Shaping an antibody Fv against a helix-turn-helix protein

The starting design is an antibody Fv whose heavy and light loops sit across the helices and connecting loops of its target, a DNA-binding helix-turn-helix protein from Coriobacteriaceae. Every structure and every effect on binding described here is predicted by computer, not measured.

Target sequence: MEKKERRLRLGRNIKARRIEAGHSMRQFAAMVGTSHNYLWEIETGRVSVGFDILCVIADSLGVRVRDLVDF

Starting design: VH: QVQLVQSGAEVKETGESLNISCKVSGNSITKYIISWVRQMPGNGLEWMGRIEPKVSYINYRPSFQGHVTISADKSTSTAYLQWRSLKASDTAMYYCAREQEILVRGVYSGRADDIWGQGTMVTVSS VL: EIVMTQSPLTLPVTPGAPASISCRSSQSVSDDDDDDDLDWYLQKPGQSPQLLIYLVSNRFSGVPDRFSGSGSGTDFTLKISRVEAEDVGVYYCMQDFPTTDFGQGTRLEIK

Computed backbone of the complex, before any changes:
């Protein structure tokens, strides 16, 4: 239960920042070096995102990891 | 140039285990997504699953989940397809394929399986 | 799982004539970006599959311009303006979002 809420909140934060930056899901997945399938699962809270990929996501968005993990 | 080189043909009996390989030559496997595709004799292509070695993400077609295991070894740039217990219906040609971004003039234009291995024929008899 | 249905399953064509292959999905293949994630592959006799068309209509590098793709939503078409002997093989559509599914294949034959 708490795990699902954390993953969903993180995913929503990533998606919101990606859309704000004007990136499509496919474009952003390419910038991050992953598939749009994996990115979709991250943004919808379906997976536990790996720390290294989370750091790349934050870097690609020009934010800190703590700006995405705001809980 | 990047190539996907698959292990040789296999002749097995039902119930045996099997591990077939797909070696990425010319670059690190961590730059790619590797899919496995089955083609049963006289039939079409059937996607089995994919692995993104960089992020340790594996995605299976539900009908294959639990029957096969997809894995990769980053140090040898090799992807694997494994059976714990083969069935006669596992007789097929097995391809690996590289999924990669396609850029046109530096702009993302798609993602597709642009390089395929030569195939590994697996024959399972009872 | 999305069922991809190709039509026809066997397509005999006179050399130089046009050919058209239909691919229909059981549900929309559009993603959040409104892109239709639909590719076309050719498997020539005795060979591994090769990419022809990606994202509905983009020809892969080295693919002749007599090949074209079109469609949206659930209905997609591959066209060959003038069939050549080297075009013989089995054509597959494939969608890659949210699931990954091939069509049954269309065997192109020279008659």
């Amino acid at each position: 239960m708490e795990k699902k809420e954390r993953r969903l909140r993180l995913g929503r934060n990533i998606k919101a920042r990606r859309i704000e930056a004007g990136h499509s899901m496919r474009q952003f997945a390419a910038m991050v070096g992953t598939s749009h399938n994996y990115l979709w699962e991250i943004e919808t809270g379906r997976v536990s995102v790996g720390f290294d990929i989370l750091c790349v996501i934050a870097d690609s968005l020009g934010v800190r990891v703590r700006d995405l993990v705001d809980f | 140039q990047v190539q996907l080189v698959q292990s040789g043909a296999e002749v097995k009996e039902t119930g045996e285990s099997l591990n077939i390989s797909c070696k990425v030559s010319g670059n690190s496997i961590t730059k790619y997504i590797i899919s496995w595709v089955r083609q049963m004799p006289g039939n079409g292509l059937e996607w089995m699953g994919r692995i993104e070695p960089k992020v340790s993400y594996i995605n299976y077609r539900p009908s294959f989940q639990g029957h096969v295991t997809i894995s990769a070894d980053k140090s040898t740039s090799t992807a694997y397809l494994q059976w714990r217990s083969l069935k006669a219906s596992d007789t097929a040609m097995y391809y690996c394929a590289r999924e990669q971004e396609i850029l046109v003039r530096g702009v993302y234009s798609g993602r597709a399986d642009d390089i395929w291995g030569q195939g590994t024929m697996v024959t399972v008899s009872s | 799982e999305i069922v991809m249905t190709q039509s026809p399953l066997t397509l005999p064509v006179t050399p130089g004539a046009p050919a058209s292959i239909s691919c229909r999905s059981s549900q929309s293949v559009s993603d959040d970006d409104d892109d239709d994630d639909l590719d076309w592959y050719l498997q020539k006799p005795g060979q591994s599959p090769q990419l022809l068309i990606y994202l509905v209509s983009n020809r892969f590098s080295g693919v002749p311009d007599r090949f074209s793709g079109s469609g949206s939503g659930t209905d997609f078409t591959l066209k060959i303006s003038r069939v050549e002997a080297e075009d013989v093989g089995v054509y597959y559509c494939m969608q890659d979002f949210p699931t990954t599914d091939f069509g049954q294949g269309t065997r192109l034959e020279i008659k």

Numbering is sequential along each chain, and antibody residues are marked heavy or light. In CDR-H2, heavy Glu52 hydrogen bonds to the target's Thr34 and Ser35, while heavy Val55 and Tyr57 lie against target Tyr38. CDR-H3 touches target Arg26, Ala30 and Ser35. Aspartates of CDR-L1 gather around target Arg26, and CDR-L3 meets target His36, Asn37 and Trp40. This design is the current lead until a variant improves on it.

What happens when light p.Asp31Ser is combined with light p.Phe97Trp? The pair is computed to be neutral. The larger CDR-L3 ring keeps target His36 and Trp40 and also reaches Met25 and Asn37. In CDR-L1, serine gives up the salt bridge to target Arg26, and light Asp32 lets go of target Lys15 and Met25. Gains and losses may cancel, and neither replacement is kept.

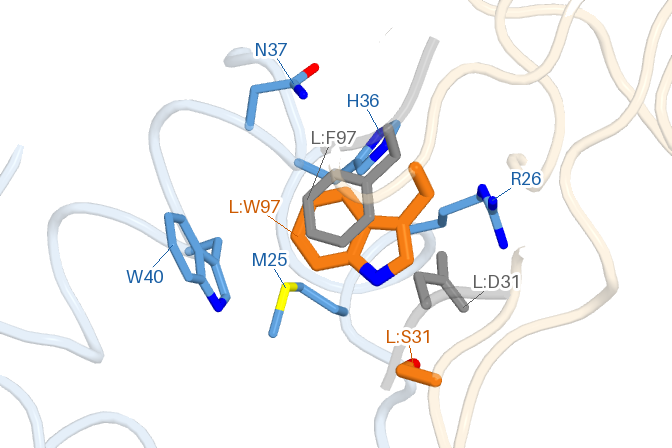
Light p.Phe97Trp and p.Asp31Ser, with old side chains in gray, new ones in orange, and target Met25, Arg26, His36, Asn37 and Trp40 in blue. These views use one predicted model apiece and draw its polar contacts as dashes; a bond that most other predictions lack is treated as absent in the text.

How does heavy p.Glu52Tyr fare? It is computed to be strongly unfavorable. Glutamate hydrogen bonds to target Thr34 and Ser35, including the backbone of Ser35, whereas the tyrosine variant cannot be placed reliably on the target. A bulky ring is probably a poor substitute for a carboxylate that accepts hydrogen bonds from this loop.

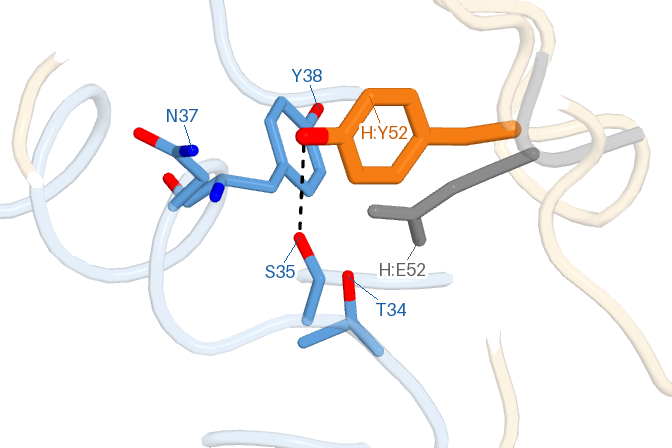
Heavy p.Glu52Tyr beside target Thr34, Ser35, Asn37 and Tyr38.

What does trimming a nearby side chain with heavy p.Val55Ala do? The effect is computed to be neutral. Alanine rests against target Tyr38 and Ile53 as valine does, so either small nonpolar group seems sufficient. Valine stays.

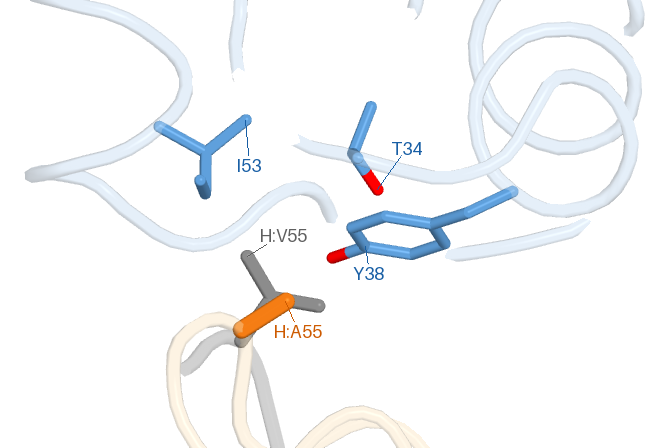
Heavy p.Val55Ala with target Thr34, Tyr38 and Ile53.

What follows from adding positive charge through heavy p.Glu101Arg and light p.Thr100Lys? The variant is computed to make little difference and is set aside. In CDR-H3, glutamate lies against target Ala30, which arginine only grazes. Light position 100, in CDR-L3, has no lasting contact either way. Elsewhere, the backbone of light Pro98 gains a hydrogen bond to target Asn37, while heavy Glu52 fits less closely against target Ser35.

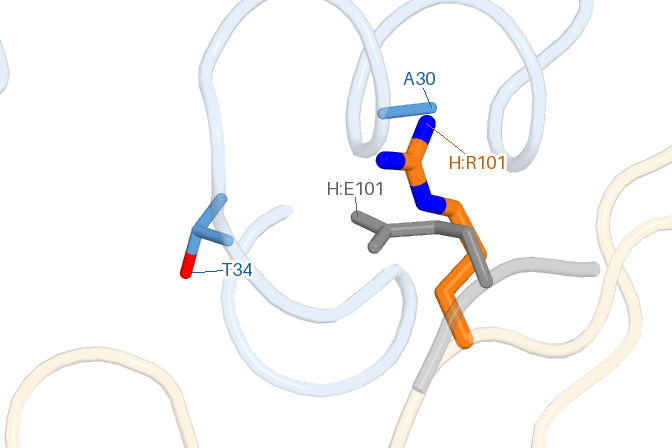
Heavy p.Glu101Arg near target Ala30 and Thr34.

And if heavy p.Glu101Arg comes with heavy p.Tyr108Leu? This too is computed to be neutral, leaving the current lead in place. Arginine now reaches target Gly33 and Thr34 and hydrogen bonds to the latter's backbone. Leucine, also in CDR-H3, loses the tyrosine's contact with target Arg26 and just brushes Ala30, while CDR-L1 loses contacts with target Lys15 and Met25. The variant appears to trade one set of contacts for another.

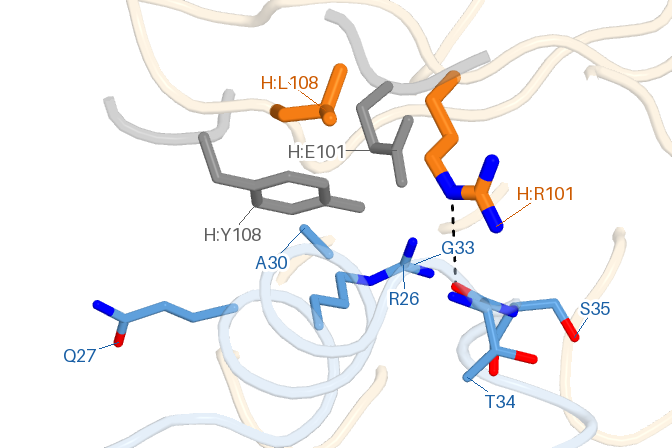
Heavy p.Glu101Arg and p.Tyr108Leu with target Arg26, Ala30, Gly33 and Thr34.

How do heavy p.Tyr57Met and light p.Leu55Asp perform together? They are computed to be unfavorable. The tyrosine lies against target Tyr38 and Glu41 and hydrogen bonds to Glu41, while the CDR-L2 leucine scarcely reaches target Arg26. The variant's placement is uncertain. Losing the ring and its hydroxyl is a plausible cause, but either replacement could be responsible.

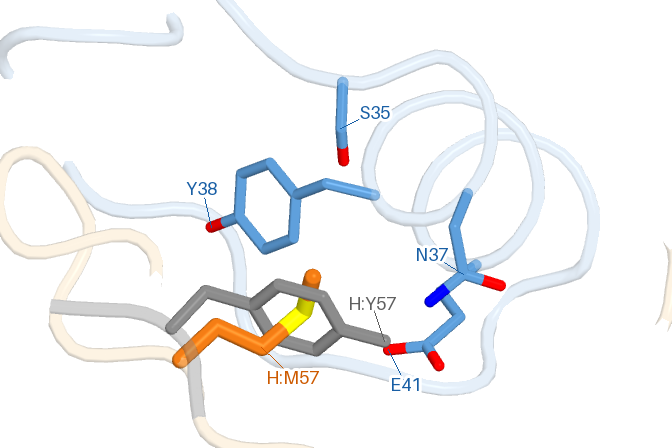
Heavy p.Tyr57Met beside target Ser35, Asn37, Tyr38 and Glu41.

What about heavy p.Glu52His with heavy p.Arg111Ile? The combination is computed to be strongly unfavorable. Both original residues meet target Ser35, the glutamate with hydrogen bonds and the CDR-H3 arginine by resting against it. No dependable arrangement emerges for the variant, and this pair alone cannot show which replacement matters.

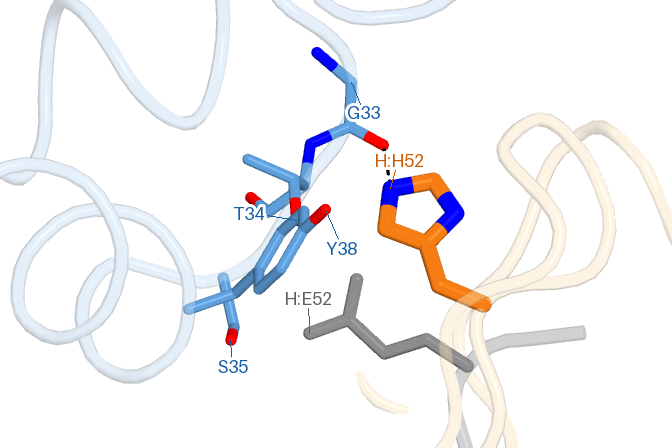
Heavy p.Glu52His with target Gly33, Thr34, Ser35 and Tyr38.

What does heavy p.Glu52His do on its own? Again the result is computed to be strongly unfavorable, with no trustworthy model of the complex. Histidine is therefore enough to do the damage, and the effect of isoleucine at heavy position 111 remains unknown. Although histidine can form hydrogen bonds, it presumably lacks the charge or geometry that suits target Thr34 and Ser35.

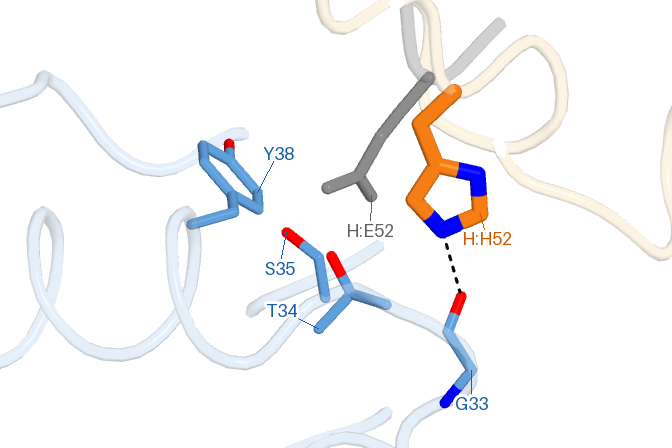
Heavy p.Glu52His as a single replacement, near target Gly33, Thr34, Ser35 and Tyr38.

How does CDR-H2 respond to heavy p.Tyr57Pro? The replacement is computed to be unfavorable, and the antibody's position becomes unclear. Proline has no aromatic ring to lay against target Tyr38 and no hydroxyl to offer target Glu41. It also restricts the backbone, so loop shape may contribute. The starting design remains the current lead.

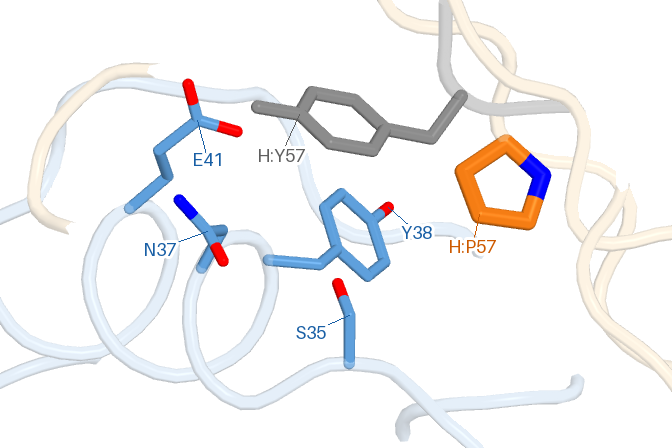
Heavy p.Tyr57Pro with target Ser35, Asn37, Tyr38 and Glu41.

What comes of pairing heavy p.Glu101Tyr with light p.Pro98Arg? This variant is computed to be favorable and becomes the current lead. Where glutamate touches only target Ala30, tyrosine also lies against Ser35 and hydrogen bonds to His36, including its backbone. In CDR-L3, a proline that skims target Asn37 gives way to an arginine resting on target Trp40, a pairing that can suit a cation and an aromatic ring. Either replacement or both may explain the gain.

The surroundings shift as well. Heavy Val107 meets target Gln27, light Asp34 meets target Met25, and light Asp33 forms a salt bridge with target Arg18. Heavy Tyr108 and light Asp31 release target Arg26, and light Asp32 releases target Lys15.

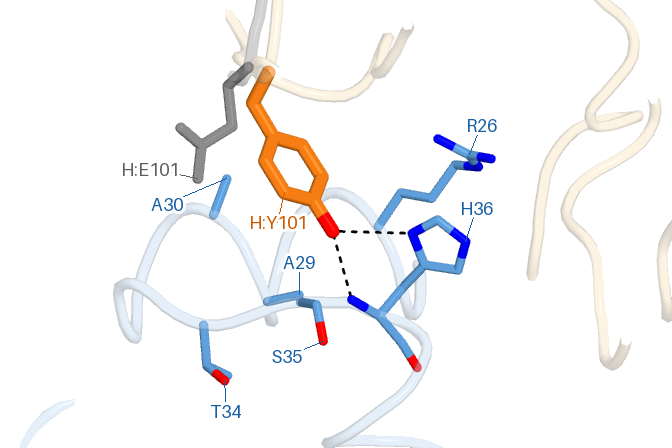
Heavy p.Glu101Tyr with target Arg26, Ala30, Ser35 and His36.

What is the effect of making CDR-L1 more acidic with light p.Val29Asp and light p.Ser30Asp? The pair is computed to be favorable, and both are carried forward. Neither position holds a contact with the target before or after, so direct contacts do not explain the result. Elsewhere, heavy Tyr101 gains contact with target Arg26, and a backbone hydrogen bond from light Asp96 moves from target His36 to Arg26. Altered loop shape or longer-range attraction to the target's basic residues might be involved.

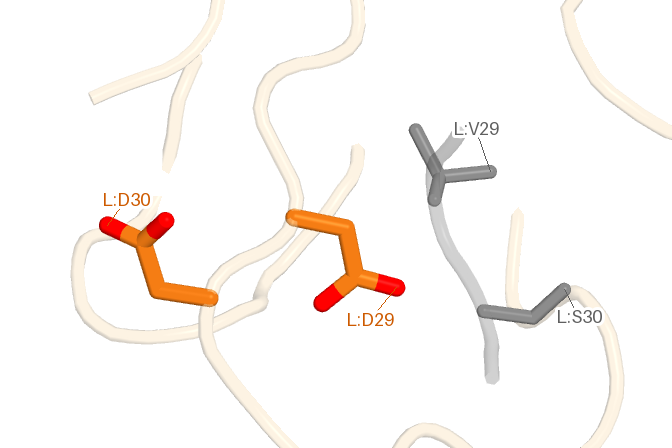
Light p.Val29Asp and p.Ser30Asp, with the old binder laid onto the new pose and no target residue close enough to draw.

And what of removing an acid from CDR-L3 with light p.Asp96Ser? The replacement is computed to be favorable and joins the current lead. Serine gives up the aspartate's hydrogen bond to target Asn37, keeps the backbone bond to target Arg26 and adds one to His36. In CDR-H3, heavy Leu103 meets target Ala30, the backbone of heavy Gly106 bonds to target Gln27, and heavy Tyr108 returns to target Arg26. Heavy Glu52, Tyr101 and Arg111 lose some close contact. A small, uncharged residue may let both loops settle more comfortably.

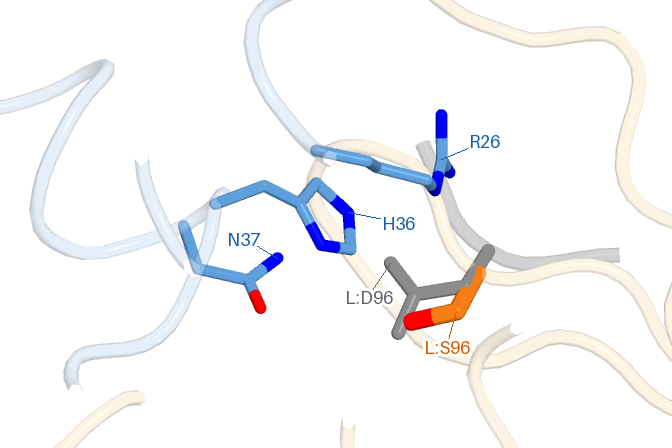
Light p.Asp96Ser beside target Arg26, His36 and Asn37.

How does the current lead take heavy p.Tyr57Arg together with light p.Phe97Gln? The outcome is computed to be strongly unfavorable. Tyrosine here lies across target Asn37, Tyr38 and Glu41, whereas arginine keeps Tyr38 and forms a salt bridge with Glu41. Glutamine retains the backbone hydrogen bond to target His36 but loses the one to Asn37. Heavy Asn59 gains a bond to target Asn37, while heavy Arg50 loses close contact there and light Ser96 loses its bond to target His36. A new salt bridge does not guarantee a better design, though the loss cannot be assigned to either replacement.

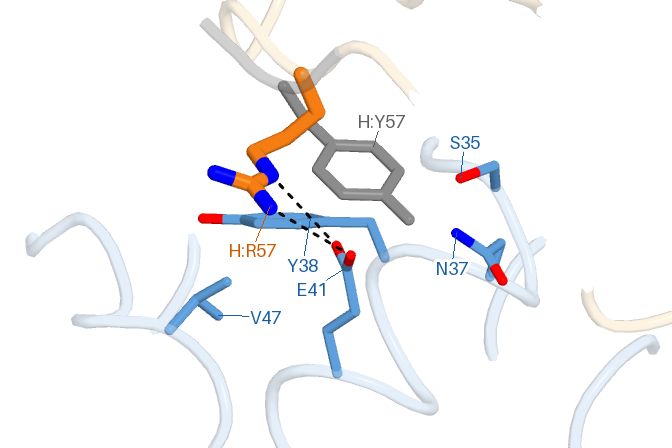
Heavy p.Tyr57Arg with target Ser35, Asn37, Tyr38, Glu41 and Val47.

What if two tyrosines change at once, in heavy p.Tyr57Leu and heavy p.Tyr108Gln? This is computed to be strongly unfavorable. In the current lead, the first spans target Asn37, Tyr38 and Glu41, and the second lies against target Arg26 and Gln27. The variant's complex is too uncertain to read contacts from. Lost aromatic surface at either site is a possible cause.

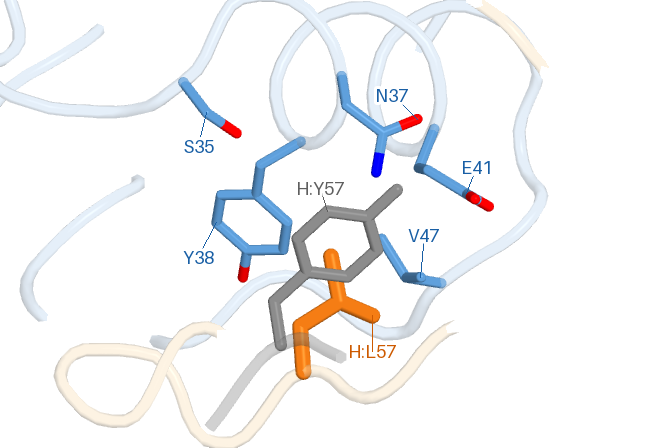
Heavy p.Tyr57Leu near target Ser35, Asn37, Tyr38, Glu41 and Val47.

What does heavy p.Lys31Ser do in CDR-H1? It is computed to be neutral and is not kept. Neither lysine nor serine engages the target consistently, which probably explains the indifference.

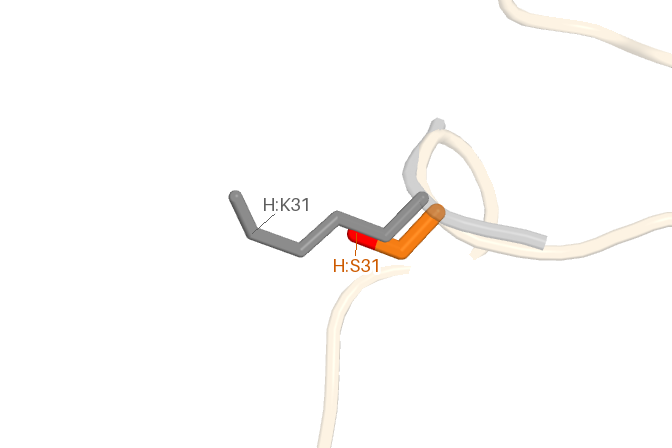
Heavy p.Lys31Ser, with no target residue near enough to be drawn.

How does heavy p.Glu52Trp compare with the current lead? It is computed to be strongly unfavorable. Tryptophan touches target Gly33, Thr34, Tyr38 and Ile53 and hydrogen bonds to the backbone of Gly33, but the glutamate's bonds to target Thr34 and Ser35 disappear. Heavy Tyr101 also loses its contact with target Ser35 and a hydrogen bond to His36. Even with new bonds from heavy Tyr57 and Asn59 to target Asn37, broader contact seems unable to replace that polar network.

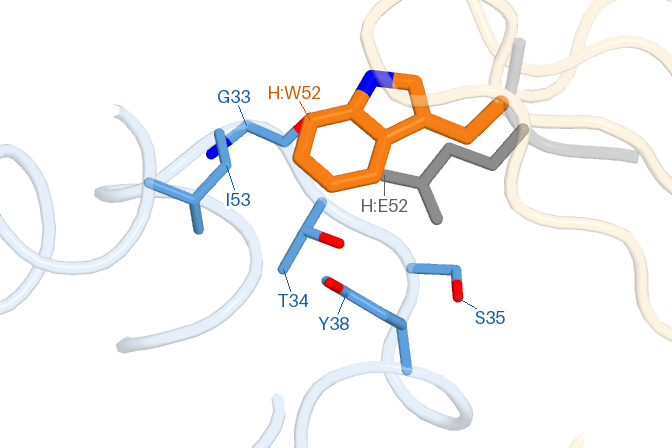
Heavy p.Glu52Trp with target Gly33, Thr34, Ser35, Tyr38 and Ile53.

The best design overall carries heavy p.Glu101Tyr with light p.Val29Asp, p.Ser30Asp, p.Asp96Ser and p.Pro98Arg. Relative to the start it is computed to be strongly favorable, and its interface is predicted with confidence.

Final design: VH: QVQLVQSGAEVKETGESLNISCKVSGNSITKYIISWVRQMPGNGLEWMGRIEPKVSYINYRPSFQGHVTISADKSTSTAYLQWRSLKASDTAMYYCAREQYILVRGVYSGRADDIWGQGTMVTVSS VL: EIVMTQSPLTLPVTPGAPASISCRSSQSDDDDDDDDDLDWYLQKPGQSPQLLIYLVSNRFSGVPDRFSGSGSGTDFTLKISRVEAEDVGVYYCMQSFRTTDFGQGTRLEIK

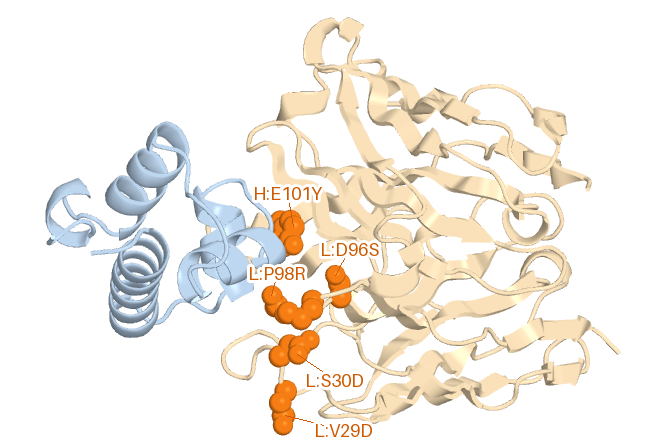
The whole final complex, with the target in pale blue, the binder in pale orange and side chains that differ from the start as orange spheres.

The predictions favor a binder that holds the target from Thr34 to Glu41, with further support around target Arg26. At heavy position 52 they favor glutamate, hydrogen bonded to target Thr34 and Ser35. At heavy position 57 they favor tyrosine, whose ring and hydroxyl suit target Tyr38 and Glu41, although only proline tests that position alone. Heavy position 55 accepts valine or alanine against target Tyr38 and Ile53.

They also favor heavy Tyr101 at target His36 together with light Arg98 on target Trp40, and small, neutral serine at light position 96. Target Arg26 is met by acidic light Asp37 and aromatic heavy Tyr108, and paired aspartates at light positions 29 and 30 are predicted to help without steady contact. The choices to avoid, according to the predictions, are an aromatic ring at heavy position 52 and giving up heavy Tyr57, even in a variant that offers more contact or a new salt bridge.